# An antibody Fv against a Bacillota 4Fe-4S Mo/W bis-MGD-type domain-containing protein

We start with an antibody Fv whose heavy-chain loops rest on helices and an adjoining loop of the target, while its light chain reaches several charged residues. The target is a 4Fe-4S Mo/W bis-MGD-type domain-containing protein from Bacillota. Every structure and binding outcome here is predicted, and none is measured.

Target sequence: MTRDIICTACPMGCPVTVELGENNAVLSVRGNQCKRGEKYAVAECTNPMRSLTSTVKVKGGVNPLVPVRSAKPVPKHLMLECMKIINAAEVAAPAAIGTVVVENILGTGVDIITTGSCPAKE

Starting design: VH: QVHLVQSGSELKKPGASVKVSCKASGYSSSIGLIKWVRQAPGQGLEWMGWIVRSDQFPAYAQGFTGRFVFSLDTSVDTAFLEISSLKTEDTGIYYCATNVHKFELTRNGIIISEDVWGRGTLVTVSS VL: QSVLTQPPSASGTPGQSVNISCSGSSSNIGSSNVYWYQQLPGTAPKLLIYRNSERPSGVPDRFSGSKSDTSASLAISGLRSEDEADYYCATWDQDLFSWLFGGGTKLTVL

Predicted starting complex, target first:
């Protein structure tokens, strides 16, 4: 099986072709202009990484939700499981920017942190 | 609490196959993935990869993309590691592990990730 | 050869301190959190340190972790005979897109 990927590891945006075998084994990579493009294309075909953005419930805040993000990209195929955990999460007001809401989500070493604040109700 | 119960020891000959099981018990609905780790005799820990519950997507570490297959049976909350065309260097202990998420009230209600490991399955490959 | 390099052995006497090093690179320790596992003989690994220096509940404060640049260190103060075990560092590698374990350090308490 082959997959065509646009490399975003550098401004050139090279088209890269990856040939995959059984169990997602990489058989060949072609079209890449540099070693970073090869690594990017392999990762995208085998373990794509994505930034996660969402919201979490706020207890006692002026707003019911506060925005959050993953501190670093997480594996794309973990997104649904990450969302189950984030949907169960809650932060107490007042909530400051950069507050950790979930530590080490799914054992990835990645925290889920707030990207906005939410004052407490009066 | 969540426990990971692994199947018993296996004695196999080169060229055979083995299927190791890892059953989640307790409050298993909180498990999002199962990780696999190999430890050869007298050697260190070696990351093999993981399988995700929601889409049953396996991810294999480099060196484990061939003869090793992760699978899940969500109806019985059991993960499997299958090794085909066994070699003597496959001898070792195979661990499954997961992360369980809990509220940590003493830290302002943060959700923390707790490490849970099976006891390991010894696979011996000998002619 | 392991990508994360640990000394193969370490030793100390009861009551003393010992440090176990873990050397990596910018693609792993330099960019990702470091974890430490303790493995007592005949048992599964146990998480000892996460996020470079944090302890899970139930881990004594005589275990501490630190990280600088591309290296990490596990310090054990007030060494006890029950600390005799194998110790592994672990981290994510952004170039390999994989978790890595160090080669492990066998700690002997004399």
């Amino acid at each position: 099986m082959t997959r065509d990927i646009i490399c975003t590891a550098c401004p050139m945006g090279c088209p890269v072709t990856v040939e995959l075998g059984e169990n997602n084994a990489v058989l060949s990579v072609r079209g890449n202009q540099c070693k970073r493009g090869e690594k990017y294309a392999v990762a995208e075909c085998t373990n794509p990484m994505r930034s996660l953005t969402s919201t979490v419930k706020v207890k006692g805040g002026v707003n019911p939700l506060v925005p959050v993000r993953s501190a670093k990209p997480v594996p794309k195929h973990l997104m649904l499981e990450c969302m189950k955990i984030i949907n169960a999460a809650e932060v107490a007001a007042p909530a400051a920017i950069g507050t950790v809401v979930v530590e080490n989500i799914l054992g990835t070493g990645v925290d889920i942190i707030t990207t906005g604040s939410c004052p407490a109700k009066e | 609490q969540v426990h990971l119960v692994q199947s018993g020891s296996e004695l196999k000959k080169p060229g055979a196959s083995v299927k190791v099981s890892c059953k989640a018990s307790g409050y298993s609905s909180s498990i999002g993935l199962i990780k696999w780790v190999r430890q050869a005799p007298g050697q260190g820990l070696e990351w093999m990869g993981w399988i995700v519950r929601s889409d049953q997507f396996p991810a294999y570490a480099q060196g484990f993309t061939g003869r090793f297959v992760f699978s899940l049976d969500t109806s019985v909350d059991t993960a499997f590691l299958e090794i085909s065309s066994l070699k003597t260097e496959d001898t070792g202990i195979y661990y499954c592990a997961t992360n369980v998420h809990k509220f940590e009230l003493t830290r302002n209600g943060i959700i923390i990730s707790e490490d849970v490991w099976g006891r390991g399955t010894l696979v011996t490959v000998s002619s | 050869q392991s990508v994360l390099t640990q000394p193969p052995s370490a030793s100390g006497t009861p009551g003393q301190s010992v440090n176990i090093s873990c050397s990596g690179s910018s693609s792993n320790i330099g960019s990702s959190n470091v974890y430490w596992y303790q493995q007592l003989p005949g048992t599964a690994p146990k998480l000892l340190i996460y996020r470079n220096s944090e302890r899970p509940s139930g881990v004594p404060d005589r275990f501490s972790g630190s990280k600088s640049d591309t290296s990490a260190s596990l310090a054990i103060s007030g060494l006890r005979s029950e600390d005799e075990a194998d110790y592994y560092c672990a981290t994510w590698d952004q170039d390999l897109f994989s978790w890595l374990f160090g080669g492990g350090t066998k700690l002997t308490v004399l």

Numbering runs sequentially along each chain. Heavy-chain CDR-H2 covers the target around His77 and Leu78, and CDR-H3 pairs backbone to backbone with target Val101 and Glu103.

## Leucine in place of heavy-chain Ile111; threonine, tyrosine and isoleucine in place of light-chain Asn33, Arg51 and Asp95

The original isoleucine nestles against target Ile85, Ala89 and Val102 and makes that backbone pairing. The asparagine hydrogen-bonds to target Gly109, the arginine forms salt bridges with Glu103 and Asp111, and the aspartate pairs with Lys39.

This variant is predicted to reduce affinity relative to the start. It has no reliable pose, so the cause stays open.

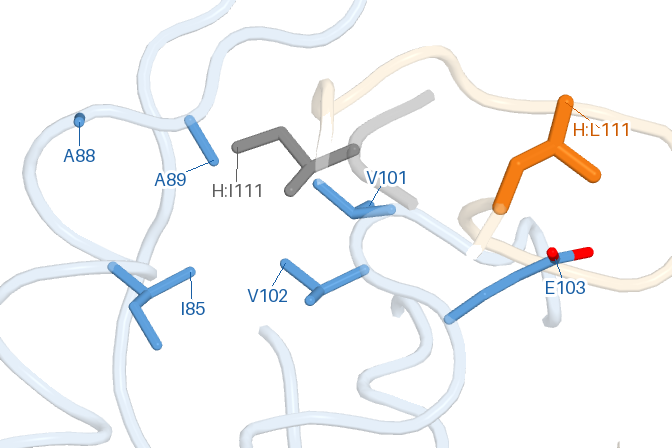
Leucine (orange) in place of heavy-chain Ile111 (gray), overlaid on the earlier pose near target Ile85, Ala89 and Val102 (blue). These views use one predicted model apiece and draw its polar contacts as dashes; the discussion ignores those that don't recur across predictions.

## Phenylalanine, histidine and alanine in place of heavy-chain Leu33, Asn99 and Arg107; glutamine in place of light-chain Asn33

In that order, the old residues contact target Leu78, Leu106 with Gly107, Glu103, and Gly109.

The model expects greatly diminished binding and cannot place the antibody confidently. Crowding or removal of the arginine's salt bridge may contribute.

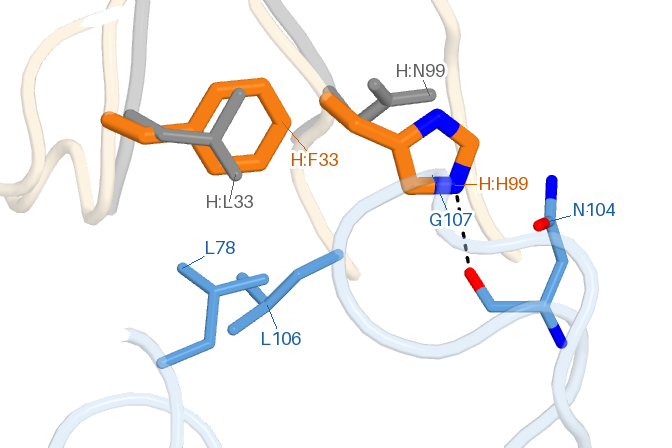
Histidine and phenylalanine in place of heavy-chain Asn99 and Leu33, with target Leu78, Leu106 and Gly107.

## Isoleucine in place of heavy-chain Phe103

This CDR-H3 phenylalanine only grazes target Ala88.

The variant is predicted to bind more favorably than the start and becomes the current lead. Isoleucine makes no lasting contact, so the contacts don't explain the gain.

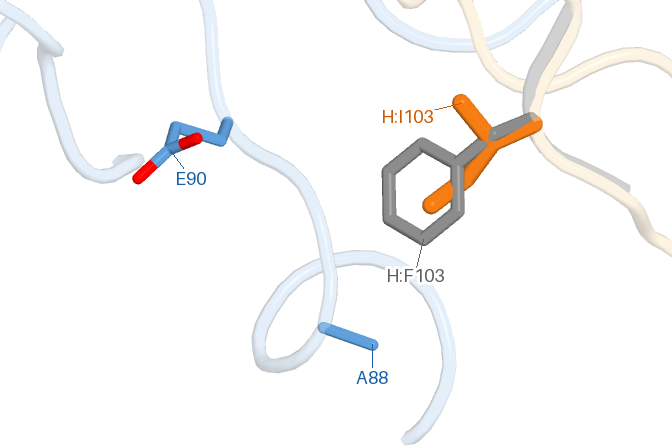
Isoleucine in place of heavy-chain Phe103, with target Ala88 and Glu90.

## Lysine in place of light-chain Glu54

This CDR-L2 glutamate has no regular partner on the target.

The swap is predicted to enhance affinity, and we keep it. Lysine finds no partner either, but may ease repulsion near target Glu103. Elsewhere, heavy-chain Asp55 takes over from heavy-chain Trp50 in hydrogen-bonding to target His77.

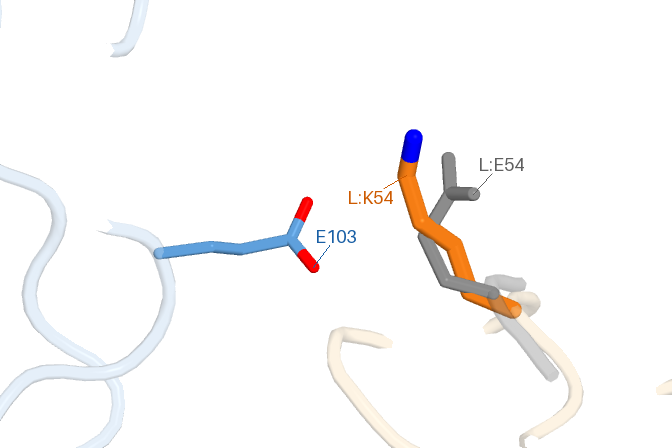
Lysine in place of light-chain Glu54, with target Glu103.

## Arginine in place of heavy-chain Glu104; isoleucine in place of light-chain Ser98

These positions, in CDR-H3 and CDR-L3, do not consistently touch the target.

Expected binding falls far below the current lead's. Neither newcomer engages the target, yet heavy-chain Arg107 loses its salt bridge to target Glu103, suggesting an indirect effect on loop shape.

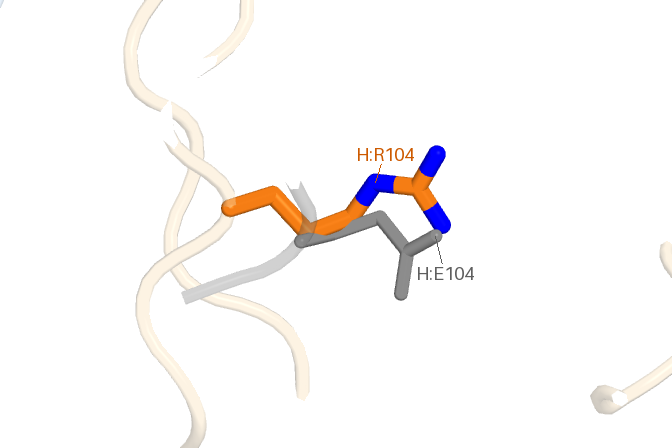
Arginine in place of heavy-chain Glu104, with no target residue close enough to draw.

## Aspartate and isoleucine in place of light-chain Asn28 and Asp95

The CDR-L1 asparagine makes no stable contact, while the CDR-L3 aspartate pairs with target Lys39.

This variant is computed to bind more favorably, so both swaps carry forward. Isoleucine lies against target Lys39, plausibly along its hydrocarbon stem, and the backbone of light-chain Ser27 gains a hydrogen bond to that lysine. We cannot credit either swap alone.

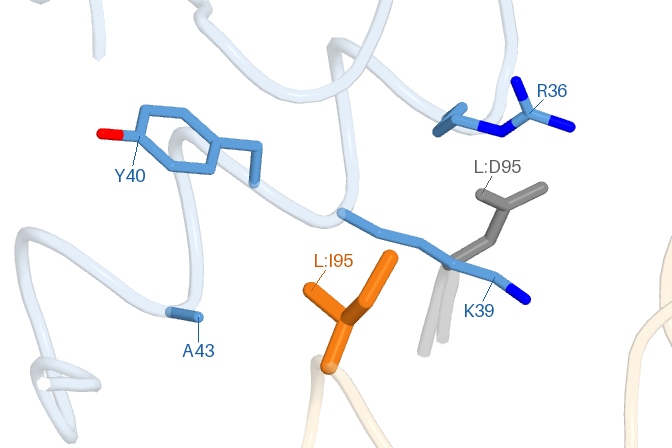
Isoleucine in place of light-chain Asp95, with the old binder overlaid on the new pose near target Lys39 and Tyr40.

## Tryptophan in place of heavy-chain Ala59; proline in place of light-chain Arg51

The CDR-H2 alanine brushes target Asn47. The CDR-L2 arginine bridges to target Asp111 and hydrogen-bonds to the Gly109 backbone.

The pair is predicted to reduce affinity. Tryptophan gains contacts with target Thr46 and Asn47, but proline retains none of the arginine's, a loss that may outweigh the gain.

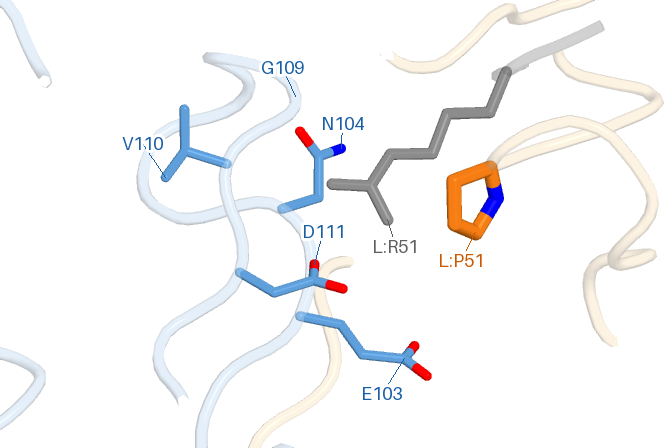
Proline in place of light-chain Arg51, with target Gly109 and Asp111.

## Tyrosine and glycine in place of heavy-chain Leu33 and Arg107

The CDR-H1 leucine leans on target Leu78, and the CDR-H3 arginine pairs with target Glu103.

The model expects much weaker binding and finds no dependable pose. Once again an aromatic ring arrives as the arginine leaves, so we cannot separate their effects.

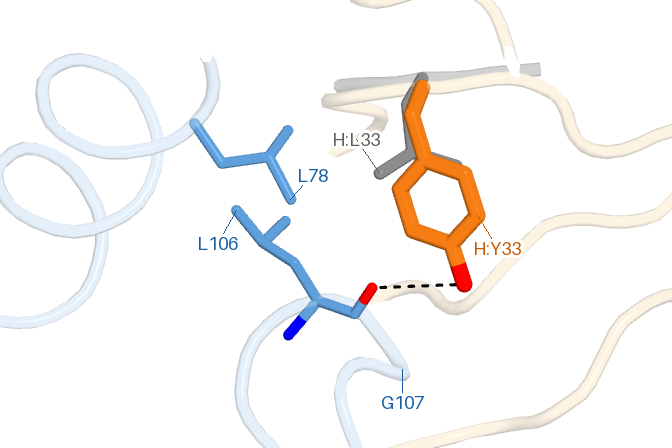
Tyrosine in place of heavy-chain Leu33, with target Leu78 and Leu106.

## Glutamate, tyrosine and arginine in place of heavy-chain Ser54, Ile110 and Ser113; glutamine in place of light-chain Trp92

In order, the old residues meet target Leu80 and Glu81, Val100, Asn104 and Gly107, and Thr108.

This variant is predicted to bind far less favorably. The glutamate reaches target Lys84 but sits near the like-charged Glu81, and the tyrosine makes only glancing contact. CDR-H3 loses its backbone pairing and salt bridge, perhaps displaced by the bulkier side chains.

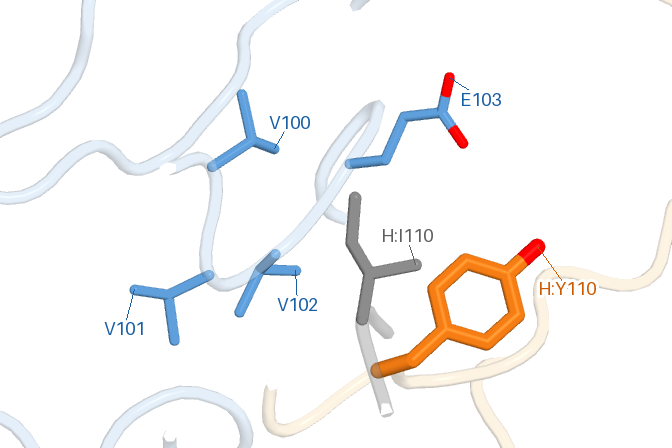
Tyrosine in place of heavy-chain Ile110, with target Val100 through Glu103.

## Glycine, aspartate and isoleucine in place of heavy-chain Lys35, Ala59 and Ser113; serine in place of light-chain Arg51

The lysine skims target Leu106 and Gly107, and the alanine skims Asn47. The old serine hydrogen-bonds to the target backbone at Asn104 and Gly107, while the arginine holds Gly109 and Asp111.

Predicted affinity drops sharply. With no trustworthy pose, we can only suspect the removal of those polar contacts.

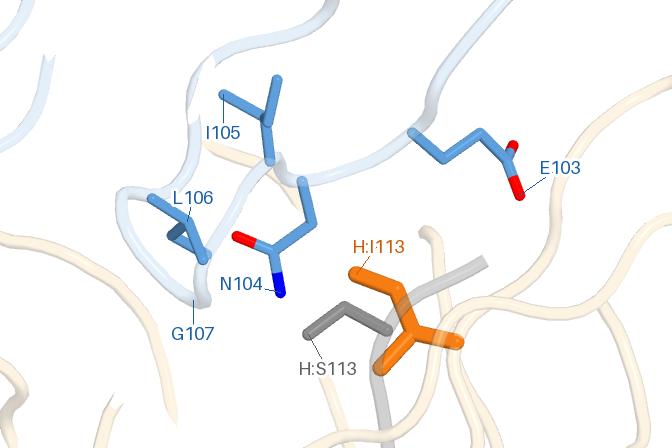
Isoleucine in place of heavy-chain Ser113, with target Asn104 and Gly107.

## Threonine, glutamine and threonine in place of heavy-chain Ser30, His101 and Ile112; leucine in place of light-chain Trp92

The serine has no steady partner, and the isoleucine just reaches target Glu103. The histidine touches target Ile85 and Leu106 and the tryptophan touches Thr108, each also hydrogen-bonding to the target backbone.

The model expects improved binding, and all four swaps join the current lead. Glutamine and leucine keep the packing on target Ile85 and Thr108 without those hydrogen bonds, and heavy-chain Thr112 settles against target Glu103. A better fit is plausible, though no swap is isolated.

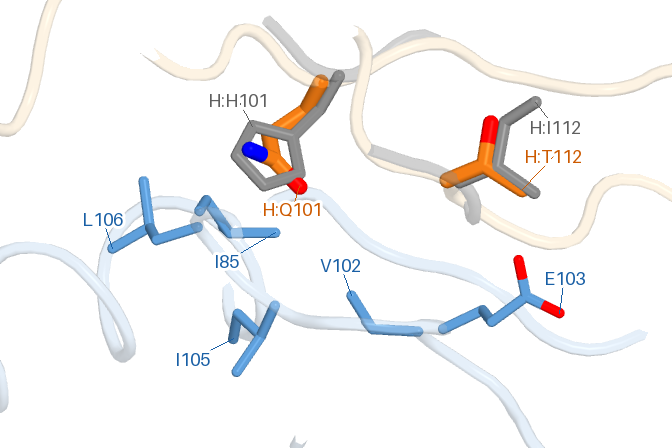
Glutamine and threonine in place of heavy-chain His101 and Ile112, with target Ile85, Glu103 and Leu106.

## Threonine in place of heavy-chain Ser113; tryptophan in place of light-chain Ile95

The serine contacts target Asn104 and Gly107, and the isoleucine rests on target Lys39.

The variant is computed to bind about as favorably as the current lead, which stays. Threonine hydrogen-bonds to the target backbone at Glu103 and Asn104, and tryptophan lies on target Tyr40, apparently an even trade.

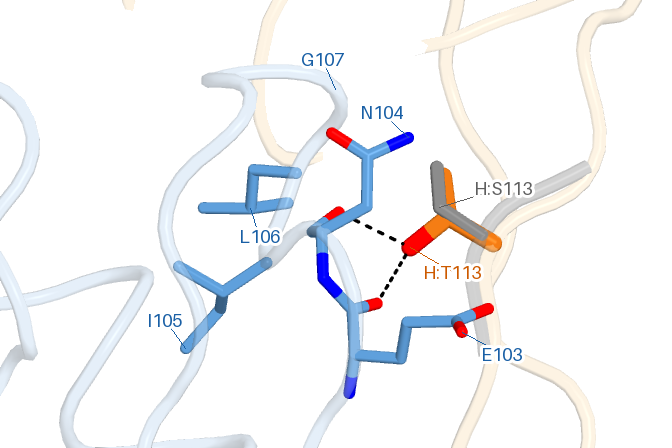
Threonine in place of heavy-chain Ser113, with target Glu103, Asn104 and Gly107.

## Histidine and phenylalanine in place of heavy-chain Gln101 and Ile103; aspartates in place of light-chain Lys54 and Ile95

The glutamine touches target Ile85, and the heavy-chain isoleucine has no lasting contact. The light-chain residues graze target Glu103 and rest on Lys39, respectively.

This combination is predicted to reduce affinity greatly. The hydrogen bond to target Leu106 and the salt bridge to Lys39 return, but light-chain Asp54 sits near target Glu103, which loses its hydrogen bond to light-chain Tyr50. Charge repulsion may be part of the cost.

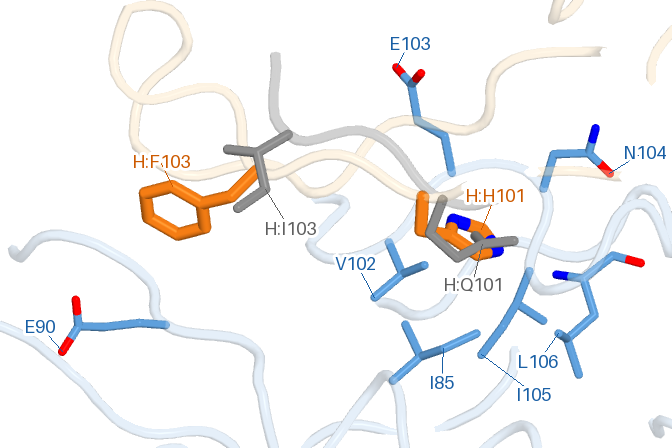
Histidine and phenylalanine in place of heavy-chain Gln101 and Ile103, with target Ile85, Glu90 and Leu106.

## Glycine and serine in place of heavy-chain Val52 and Arg107; serine and asparagine in place of light-chain Ile95 and Leu96

The valine covers target His77 and Leu78, and the arginine pairs with Glu103. Both light-chain residues touch target Lys39, with the leucine also reaching Val42 and Ala43.

Expected binding is greatly diminished. All four replacements make little or no contact, so lost packing and the missing salt bridge probably add up.

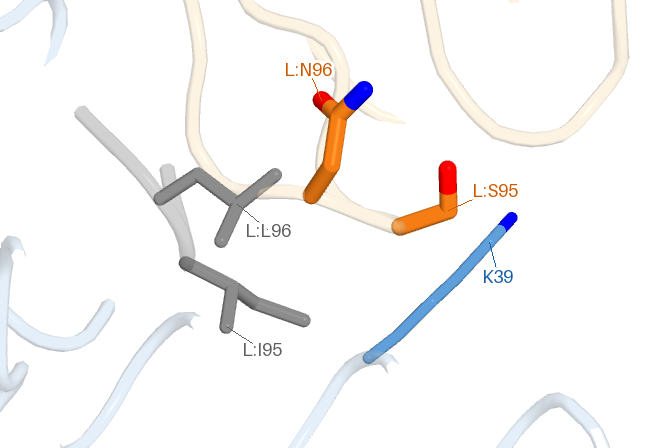
Serine and asparagine in place of light-chain Ile95 and Leu96, with the old binder overlaid on the new pose near target Lys39.

## Isoleucine in place of light-chain Asp93

This CDR-L3 aspartate lies against target Lys39 and forms a salt bridge with it.

The variant is predicted to bind about as well as the current lead, which we retain. Isoleucine makes no steady contact, suggesting that this bridge adds little.

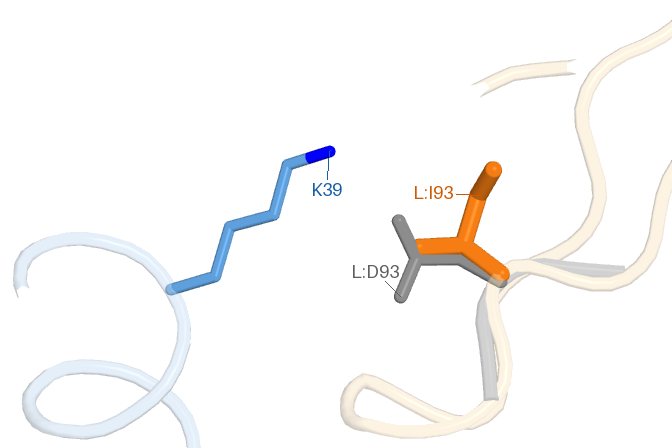
Isoleucine in place of light-chain Asp93, with target Lys39.

## The resulting design and what the target wants

The best design carries heavy-chain Thr30, Gln101, Ile103 and Thr112 with light-chain Asp28, Lys54, Leu92 and Ile95. It is predicted to bind far better than the start, with a confidently modelled interface.

Final design: VH: QVHLVQSGSELKKPGASVKVSCKASGYSSTIGLIKWVRQAPGQGLEWMGWIVRSDQFPAYAQGFTGRFVFSLDTSVDTAFLEISSLKTEDTGIYYCATNVQKIELTRNGIITSEDVWGRGTLVTVSS VL: QSVLTQPPSASGTPGQSVNISCSGSSSDIGSSNVYWYQQLPGTAPKLLIYRNSKRPSGVPDRFSGSKSDTSASLAISGLRSEDEADYYCATLDQILFSWLFGGGTKLTVL

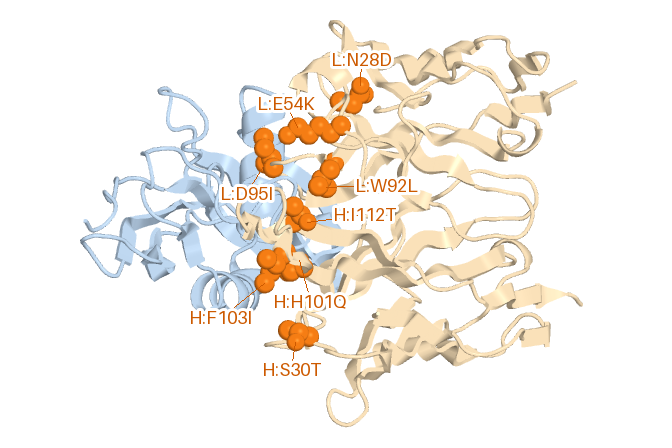
The final complex, with the target pale blue, the binder pale orange and the changed side chains as orange spheres.

The predictions favor a CDR-H3 that stays paired with the backbone of target Val101 and Glu103, with aliphatic side chains at heavy-chain 110 and 111 and a small hydroxyl-bearing one at 113. Around target Glu103 and Asp111, they favor positive charge: heavy-chain Arg107 and light-chain Arg51 and Lys54, although only the lysine is tested alone.

They also favor hydrophobic packing, with heavy-chain Leu33 and Val52 on target Leu78, and light-chain Ile95 and Leu96 on the helix bearing target Lys39, where a salt bridge appears dispensable.

What they disfavor, judging from combined swaps, is removing either arginine, adding acid near target Glu103, crowding the paired stretch of CDR-H3, or trading those hydrophobic contacts for small or polar residues.